Client: One target tyrosine is touched by four side chains of my starting nanobody. The target is a PilZ domain-containing protein from Acidobacteriota.

Target sequence: MPRKEDRVTYLKEVVLEFSSGRHTARISDISAGGCYIDSIAQVSVGAGITLHIAATDGSDAELNGRVAYVLEGNGFGVEFTSLADKQKQFLQSILTSSTG

Starting nanobody: EVQLVESGGGVVQPGGSLRLSCVASRIDISGDRMAWYRQTPGNQRDWLATIMPGDRTYYADSVKGRFTVSRDNAKNTVYLQMNSLRPEDTALYYCRDLFYFYWGQGTLVTVSS

Here is the predicted structure of the unmutated complex.
């Protein structure tokens, strides 16, 4: 029964979309205000970014943001921006489903 | 709600030192990334320093070697030690939680003769 394992795995994986292209990375944490990406990708503070996150119910969602800070050699923070009501609801569902 | 309250700002001469404090409530900073920013009139808030849960620190080039971020988890407080202060360091200094992305209200630092 893969129910628990599937849910945790999907929460941590994200596809990052920049104007320059897409690549996958790992979210290390997430809140209603933003997330931290564990990646050494070269990014600039202020750059626009779209995160594509698979929900546990099999749906996909896009979260819009911009790079808020960069910790060189470690990762970067993304502050969510201009979220529509549906995106906020999706984010809340992720945050509540992470409780054990 | 998360609250961050900065203090320790004031007037100091060039070459002087100042220590800022940021007391957090409704968040345990021991597991969070905490940061300092500053803002001058007419500009965006500029990132200065971050301290990680494991106490690893990161600094913007403009303050590296002069500013030190630290914390006391028992007091739920983050500090910014500012040495060798210059007139261009005059700004409103903000503490920020980098998990929830809340801002403090700021504390004013003025470096002038």

How do they meet?

Consultant: Every structure and binding effect here is computed, with nothing measured experimentally. Numbering is sequential along each chain, not an antibody scheme. That tyrosine is target Tyr69, contacted by binder Arg33 in CDR1, Trp47 in the framework, and Leu98 and Phe101 in CDR3. Nearby, the binder's CDR2 rests against target Leu71.

Client: True or false: editing the binder with p.Arg96Gln, p.Tyr100Asp and p.Phe101Leu would cost it some predicted binding.

Consultant: True, a large loss is predicted. Binder Arg96 forms a salt bridge with target Glu79, binder Tyr100 touches target Ser31, and binder Phe101 lies against target Gly33, Gly34, Ala68, Tyr69, Val78 and Glu79. The mutant has no reliable pose, so its contacts are unknown, but losing a positive charge and two rings plausibly undermines CDR3. The starting design remains the parent sequence.

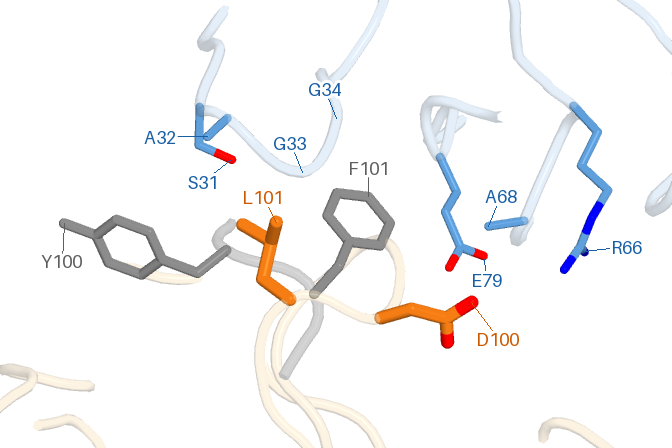
Binder edits p.Phe101Leu and p.Tyr100Asp are overlaid on the parent's pose, with old side chains gray, new ones orange, and target residues, including Ser31, Gly33 and Glu79, blue. Dashes in these pictures mark polar contacts in a single prediction; some don't hold up in repeat predictions, and the text doesn't count them.

Client: What is the expected outcome of p.Arg33Ser, p.Tyr58Gln and p.Phe99Pro relative to the parent sequence?

Consultant: Binding is likely much impaired. Binder Arg33 pairs with target Asp29, leans on target Tyr36 and hydrogen-bonds to target Tyr69, a combination serine probably cannot reproduce. Binder Tyr58 touches target Leu71, while binder Phe99 covers target Asp29, Ile30 and Ser31, making a backbone hydrogen bond to the last. Proline might distort that backbone, though the mutant's placement is uncertain.

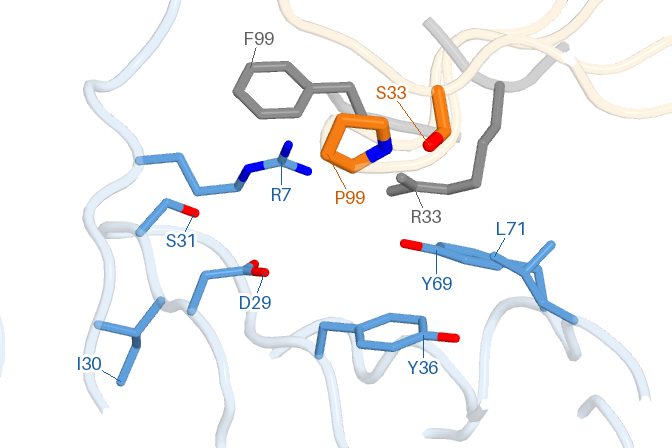
Edits p.Phe99Pro and p.Arg33Ser appear with target Asp29, Ser31, Tyr36 and Tyr69.

Client: Tell me whether p.Arg33Asn with p.Phe99Ile leaves binding better or worse.

Consultant: Far worse, by prediction, with no dependable pose. Isoleucine keeps binder position 99 hydrophobic, but short, neutral asparagine cannot replace the salt bridge to target Asp29.

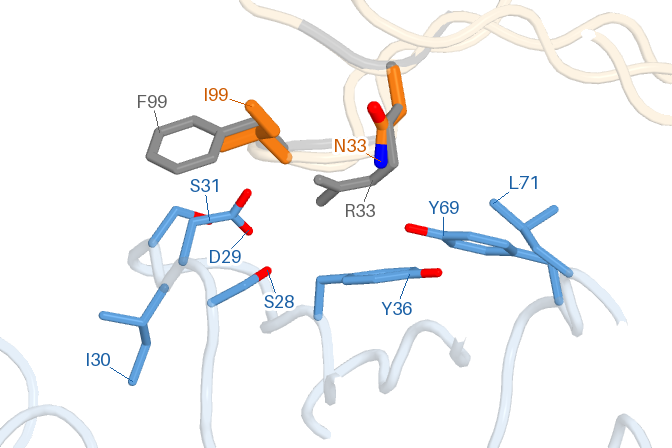
Edits p.Phe99Ile and p.Arg33Asn are overlaid on the parent's pose beside target Asp29, Ser31 and Tyr36.

Client: Does the mutant with p.Ile29Phe, p.Tyr58His and p.Phe99Glu bind more tightly than the parent sequence?

Consultant: No, it is predicted to bind less tightly. Binder Ile29 has no steady contact to lose, whereas the other two positions touch target Leu71 and Asp29, respectively. The new contacts are unresolved, but glutamate beside that aspartate could be repelled.

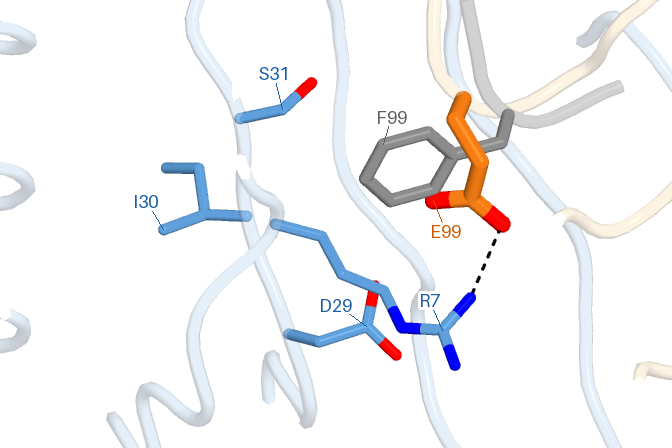
Edit p.Phe99Glu appears with target Arg7, Asp29, Ile30 and Ser31.

Client: If the binder carried p.Thr50Phe, p.Leu98Phe and p.Phe101Met, would binding get stronger?

Consultant: No, it is expected to weaken sharply. Binder Thr50 and Leu98 already touch target Leu71 and Tyr69, respectively, so added rings may crowd them. Methionine also lacks the flat face that binder Phe101 offers the target's glycines. Without a trustworthy pose, both explanations are tentative.

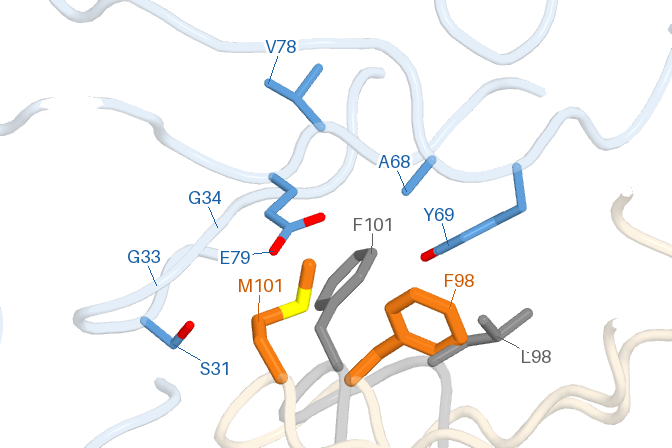
Edits p.Phe101Met and p.Leu98Phe appear with target Gly33, Gly34 and Tyr69.

Client: True or false: p.Arg33Phe, p.Leu98Lys and p.Phe101Trp would cost some binding.

Consultant: True, predicted binding falls steeply, and no clear pose emerges. The bridge to target Asp29 loses its positive partner, and a charge replaces the leucine against target Tyr69. Tryptophan is aromatic but may be too large for the patch around target Gly33.

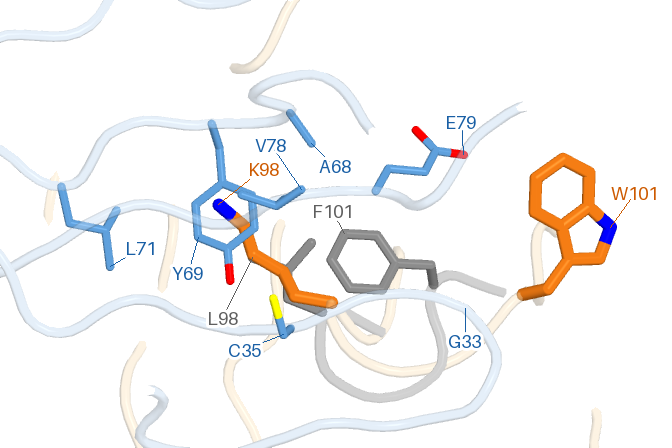
Edits p.Phe101Trp and p.Leu98Lys are overlaid on the parent's pose beside target Gly33, Tyr69 and Glu79.

Client: Give me the expected outcome of p.Tyr58Phe, p.Tyr100Ser and p.Phe101His.

Consultant: Likely severely impaired relative to the parent sequence. The binder gives up a hydroxyl near target Leu71 and a ring on target Ser31, while a smaller, more polar ring replaces its Phe101. The mutant cannot be placed reliably, and the three effects cannot be separated.

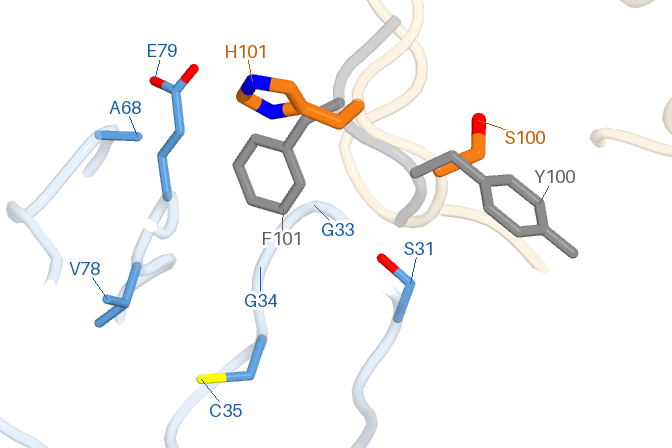
Edits p.Phe101His and p.Tyr100Ser are overlaid on the parent's pose beside target Ser31, Gly33 and Gly34.

Client: Is binding better or worse with p.Arg33Tyr, p.Tyr100Phe and p.Phe101Asn?

Consultant: Much worse in the prediction, with the pose unsettled. Binder position 100 keeps a ring for target Ser31, but tyrosine offers target Asp29 no charge, and asparagine probably covers the target's glycine patch poorly.

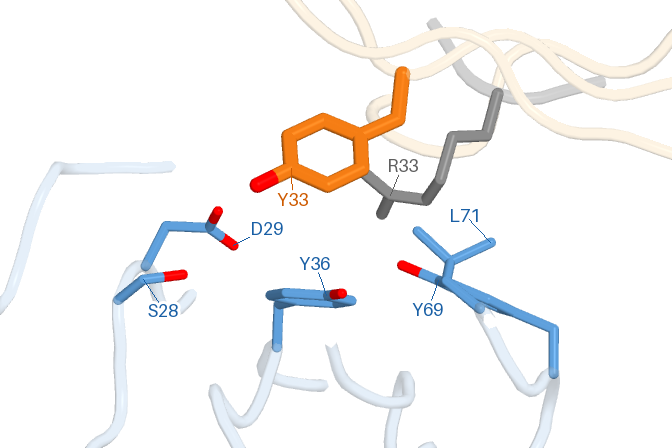
Edit p.Arg33Tyr appears with target Asp29, Tyr36 and Tyr69.

Client: Does the mutant with p.Tyr58Lys, p.Leu98Pro and p.Phe101Trp bind more tightly?

Consultant: No, far less tightly, as modelled. The replaced side chains contact target Leu71, Tyr69 and the glycine patch, and what their successors touch is uncertain. Proline may bend CDR3 unfavorably, and tryptophan again may not fit.

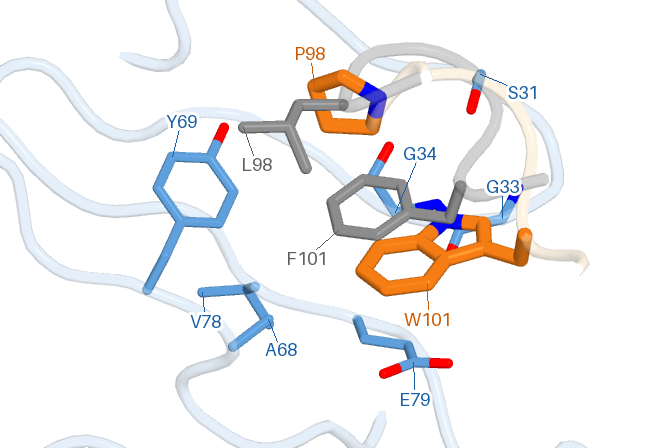
Edits p.Phe101Trp and p.Leu98Pro are overlaid on the parent's pose beside target Gly33, Gly34 and Tyr69.

Client: Would p.Arg33Ile with p.Thr50Val make binding stronger?

Consultant: No, computed binding weakens greatly, leaving no credible pose. Valine is close in shape to the threonine against target Leu71, so removing arginine's polar bonds to target Asp29 and Tyr69 seems the likelier cause, though neither edit is isolated.

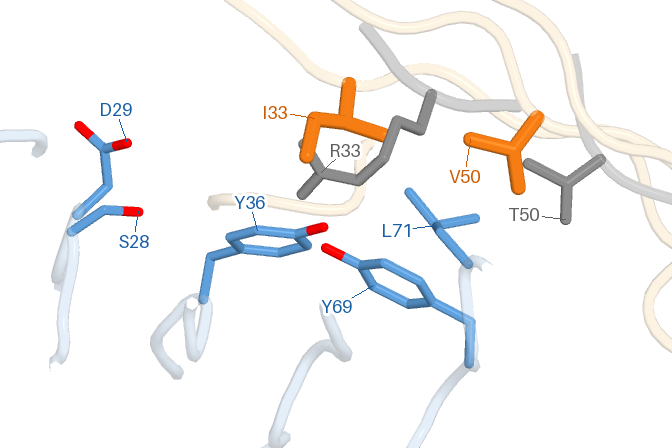
Edits p.Arg33Ile and p.Thr50Val appear with target Asp29, Tyr69 and Leu71.

Client: True or false: p.Arg33Gln, p.Leu98Met and p.Tyr100Phe would cost some binding.

Consultant: True, the predicted loss is large. The edits facing target Tyr69 and Ser31 at binder positions 98 and 100 are chemically mild. Glutamine can hydrogen-bond but is neutral, suggesting that polarity alone does not satisfy target Asp29. There is no firm pose to check this against.

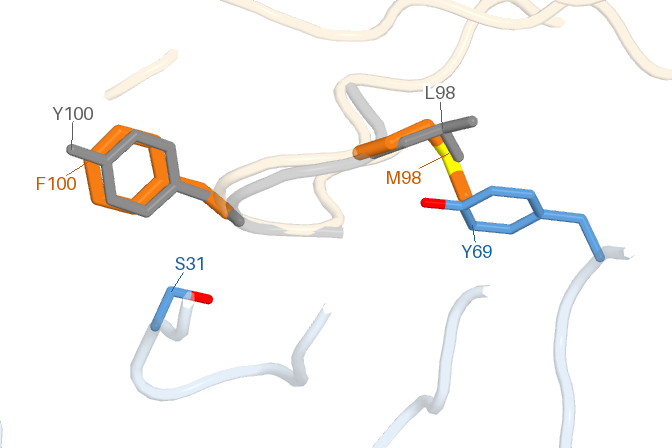
Edits p.Tyr100Phe and p.Leu98Met are overlaid on the parent's pose beside target Ser31 and Tyr69.

Client: What outcome is expected for p.Arg33Tyr with p.Met52Arg?

Consultant: Binding is likely heavily impaired, and the pose is undetermined. Binder Met52 rests on hydrophobic target Leu71, and an arginine there apparently cannot stand in for the one facing target Asp29. The parent sequence is still the starting design.

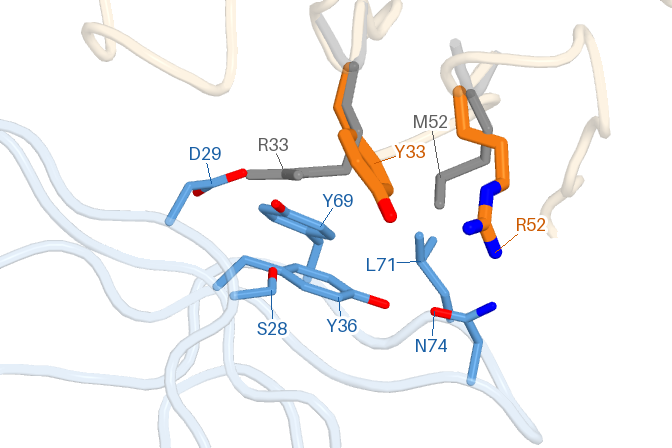
Edits p.Arg33Tyr and p.Met52Arg are overlaid on the parent's pose beside target Asp29, Tyr36 and Leu71.

Client: Tell me whether p.Gly31Asp, p.Leu98Gln and p.Phe99Val leave binding better or worse.

Consultant: Better, by prediction, and all three enter the parent sequence. Binder Gly31 has no steady contact, but its replacement makes a backbone hydrogen bond to target Arg7. Binder Gln98 keeps leucine's packing against target Tyr69 and adds a backbone hydrogen bond to it. Binder Val99 retains the backbone bond to target Ser31, while its packing shifts from target Asp29, Ile30 and Ser31 to target Arg7.

Elsewhere, binder Arg26, Tyr58 and Tyr100 pick up target Met1, Asn74 and Pro2, respectively, and binder Phe101 loses target Val78. The added backbone bonds and reach toward the target's N-terminal stretch may explain the gain, but no single edit can take credit.

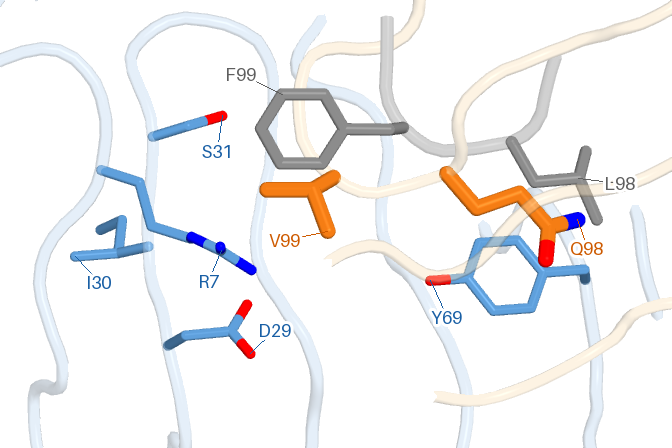
Edits p.Phe99Val and p.Leu98Gln appear with target Arg7, Ser31 and Tyr69.

Client: Does the mutant with p.Tyr58Arg and p.Tyr100Ser bind more tightly than this parent sequence?

Consultant: Yes, it is predicted to bind more tightly, and both edits are kept. Binder Tyr58 touches target Leu71 and hydrogen-bonds to target Asn74. Arginine keeps the leucine contact and bonds instead to the backbone of target Glu72, a job that suits its long stem and hydrogen-donating tip. Binder Tyr100 spreads over target Pro2, Asp6, Arg7 and Ser31; serine trades that packing for a backbone hydrogen bond to target Ser31.

Removing the ring may let CDR1 settle around target Arg7, which gains packing from binder Ile27, a backbone bond from binder Asp28 and a salt bridge with binder Asp32. Target Arg7 also no longer sits near the like charge of binder Arg33. Its bond to binder Asp31 is lost, as is the contact between binder Arg26 and target Met1.

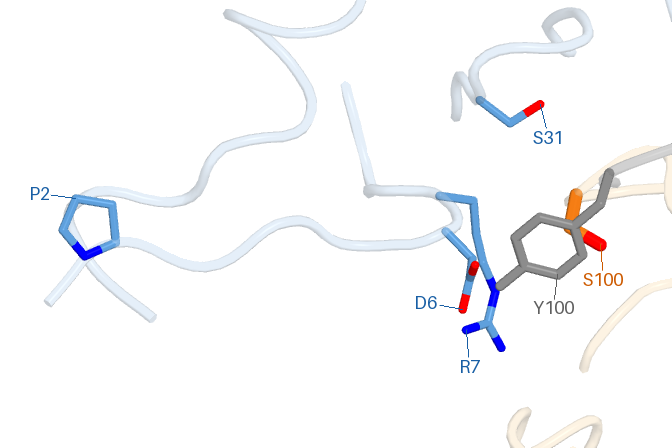
Edit p.Tyr100Ser appears with target Pro2, Asp6, Arg7 and Ser31.

Client: If the binder carried p.Ile27His, p.Arg96Pro and p.Ser100Asn, would binding get stronger?

Consultant: No, it is expected to weaken greatly, so the parent sequence stands. The edits disturb binder Ile27's packing against target Asp6 and Arg7, remove the charge facing target Glu79, and enlarge the residue bonded to target Ser31. Proline may also distort the base of CDR3, though no reliable pose shows it.

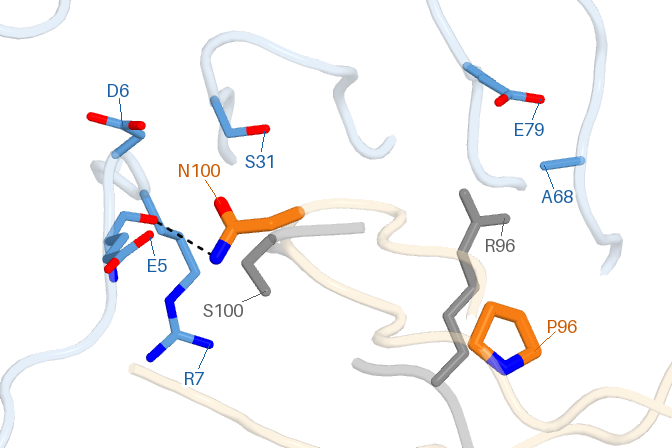
Edits p.Ser100Asn and p.Arg96Pro appear with target Arg7, Ser31 and Glu79.

Client: True or false: p.Arg58Phe, p.Val99Glu and p.Ser100Tyr would cost some binding.

Consultant: True, much of the predicted binding is lost, and none is kept. The new contacts are unknown, but phenylalanine's side chain cannot hydrogen-bond to target Glu72, glutamate may be repelled by target Asp29, and tyrosine restores bulk near target Arg7.

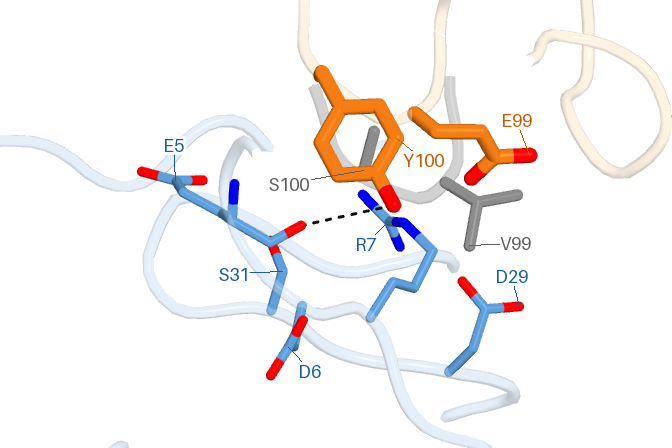
Edits p.Val99Glu and p.Ser100Tyr appear with target Arg7, Asp29 and Ser31.

Client: Where does that leave the design?

Consultant: The best design carries p.Gly31Asp, p.Tyr58Arg, p.Leu98Gln, p.Phe99Val and p.Tyr100Ser. Its predicted binding is far better than the start's, with a confidently modelled interface.

Its sequence: EVQLVESGGGVVQPGGSLRLSCVASRIDISDDRMAWYRQTPGNQRDWLATIMPGDRTRYADSVKGRFTVSRDNAKNTVYLQMNSLRPEDTALYYCRDQVSFYWGQGTLVTVSS

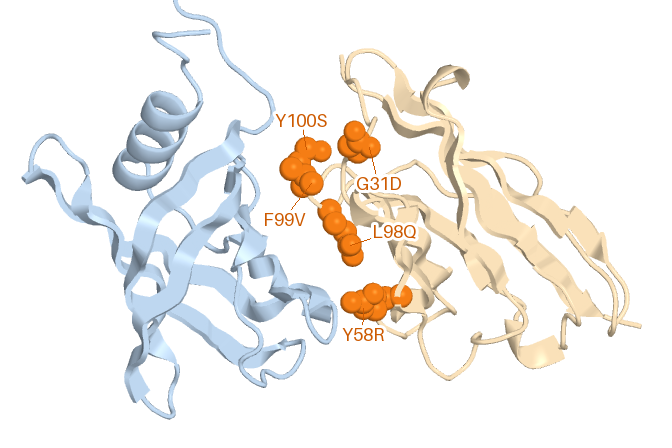
The whole final complex shows the target in pale blue, the binder in pale orange, and side chains that differ from the start as orange spheres.

Client: What does this target want from a binder?

Consultant: The predictions favor arginines at binder positions 33 and 96, paired with target Asp29 and Glu79, and phenylalanine at binder position 101 over target Gly33 and Gly34. Every mutant altering one of these fares far worse, although always alongside other edits.

They also favor binder Thr50, Met52 and Arg58 around target Leu71, binder Gln98 against target Tyr69, and compact binder Val99 and Ser100 making backbone bonds to target Ser31. Target Arg7 is best met with packing and a negative charge from CDR1, while binder Tyr102 hydrogen-bonds to target Asp6.

More tentatively, they argue against proline in CDR3 and glutamate at binder position 99. Avoid judging an edit from one combination, though: p.Tyr100Ser appears in both a large predicted loss and the best design.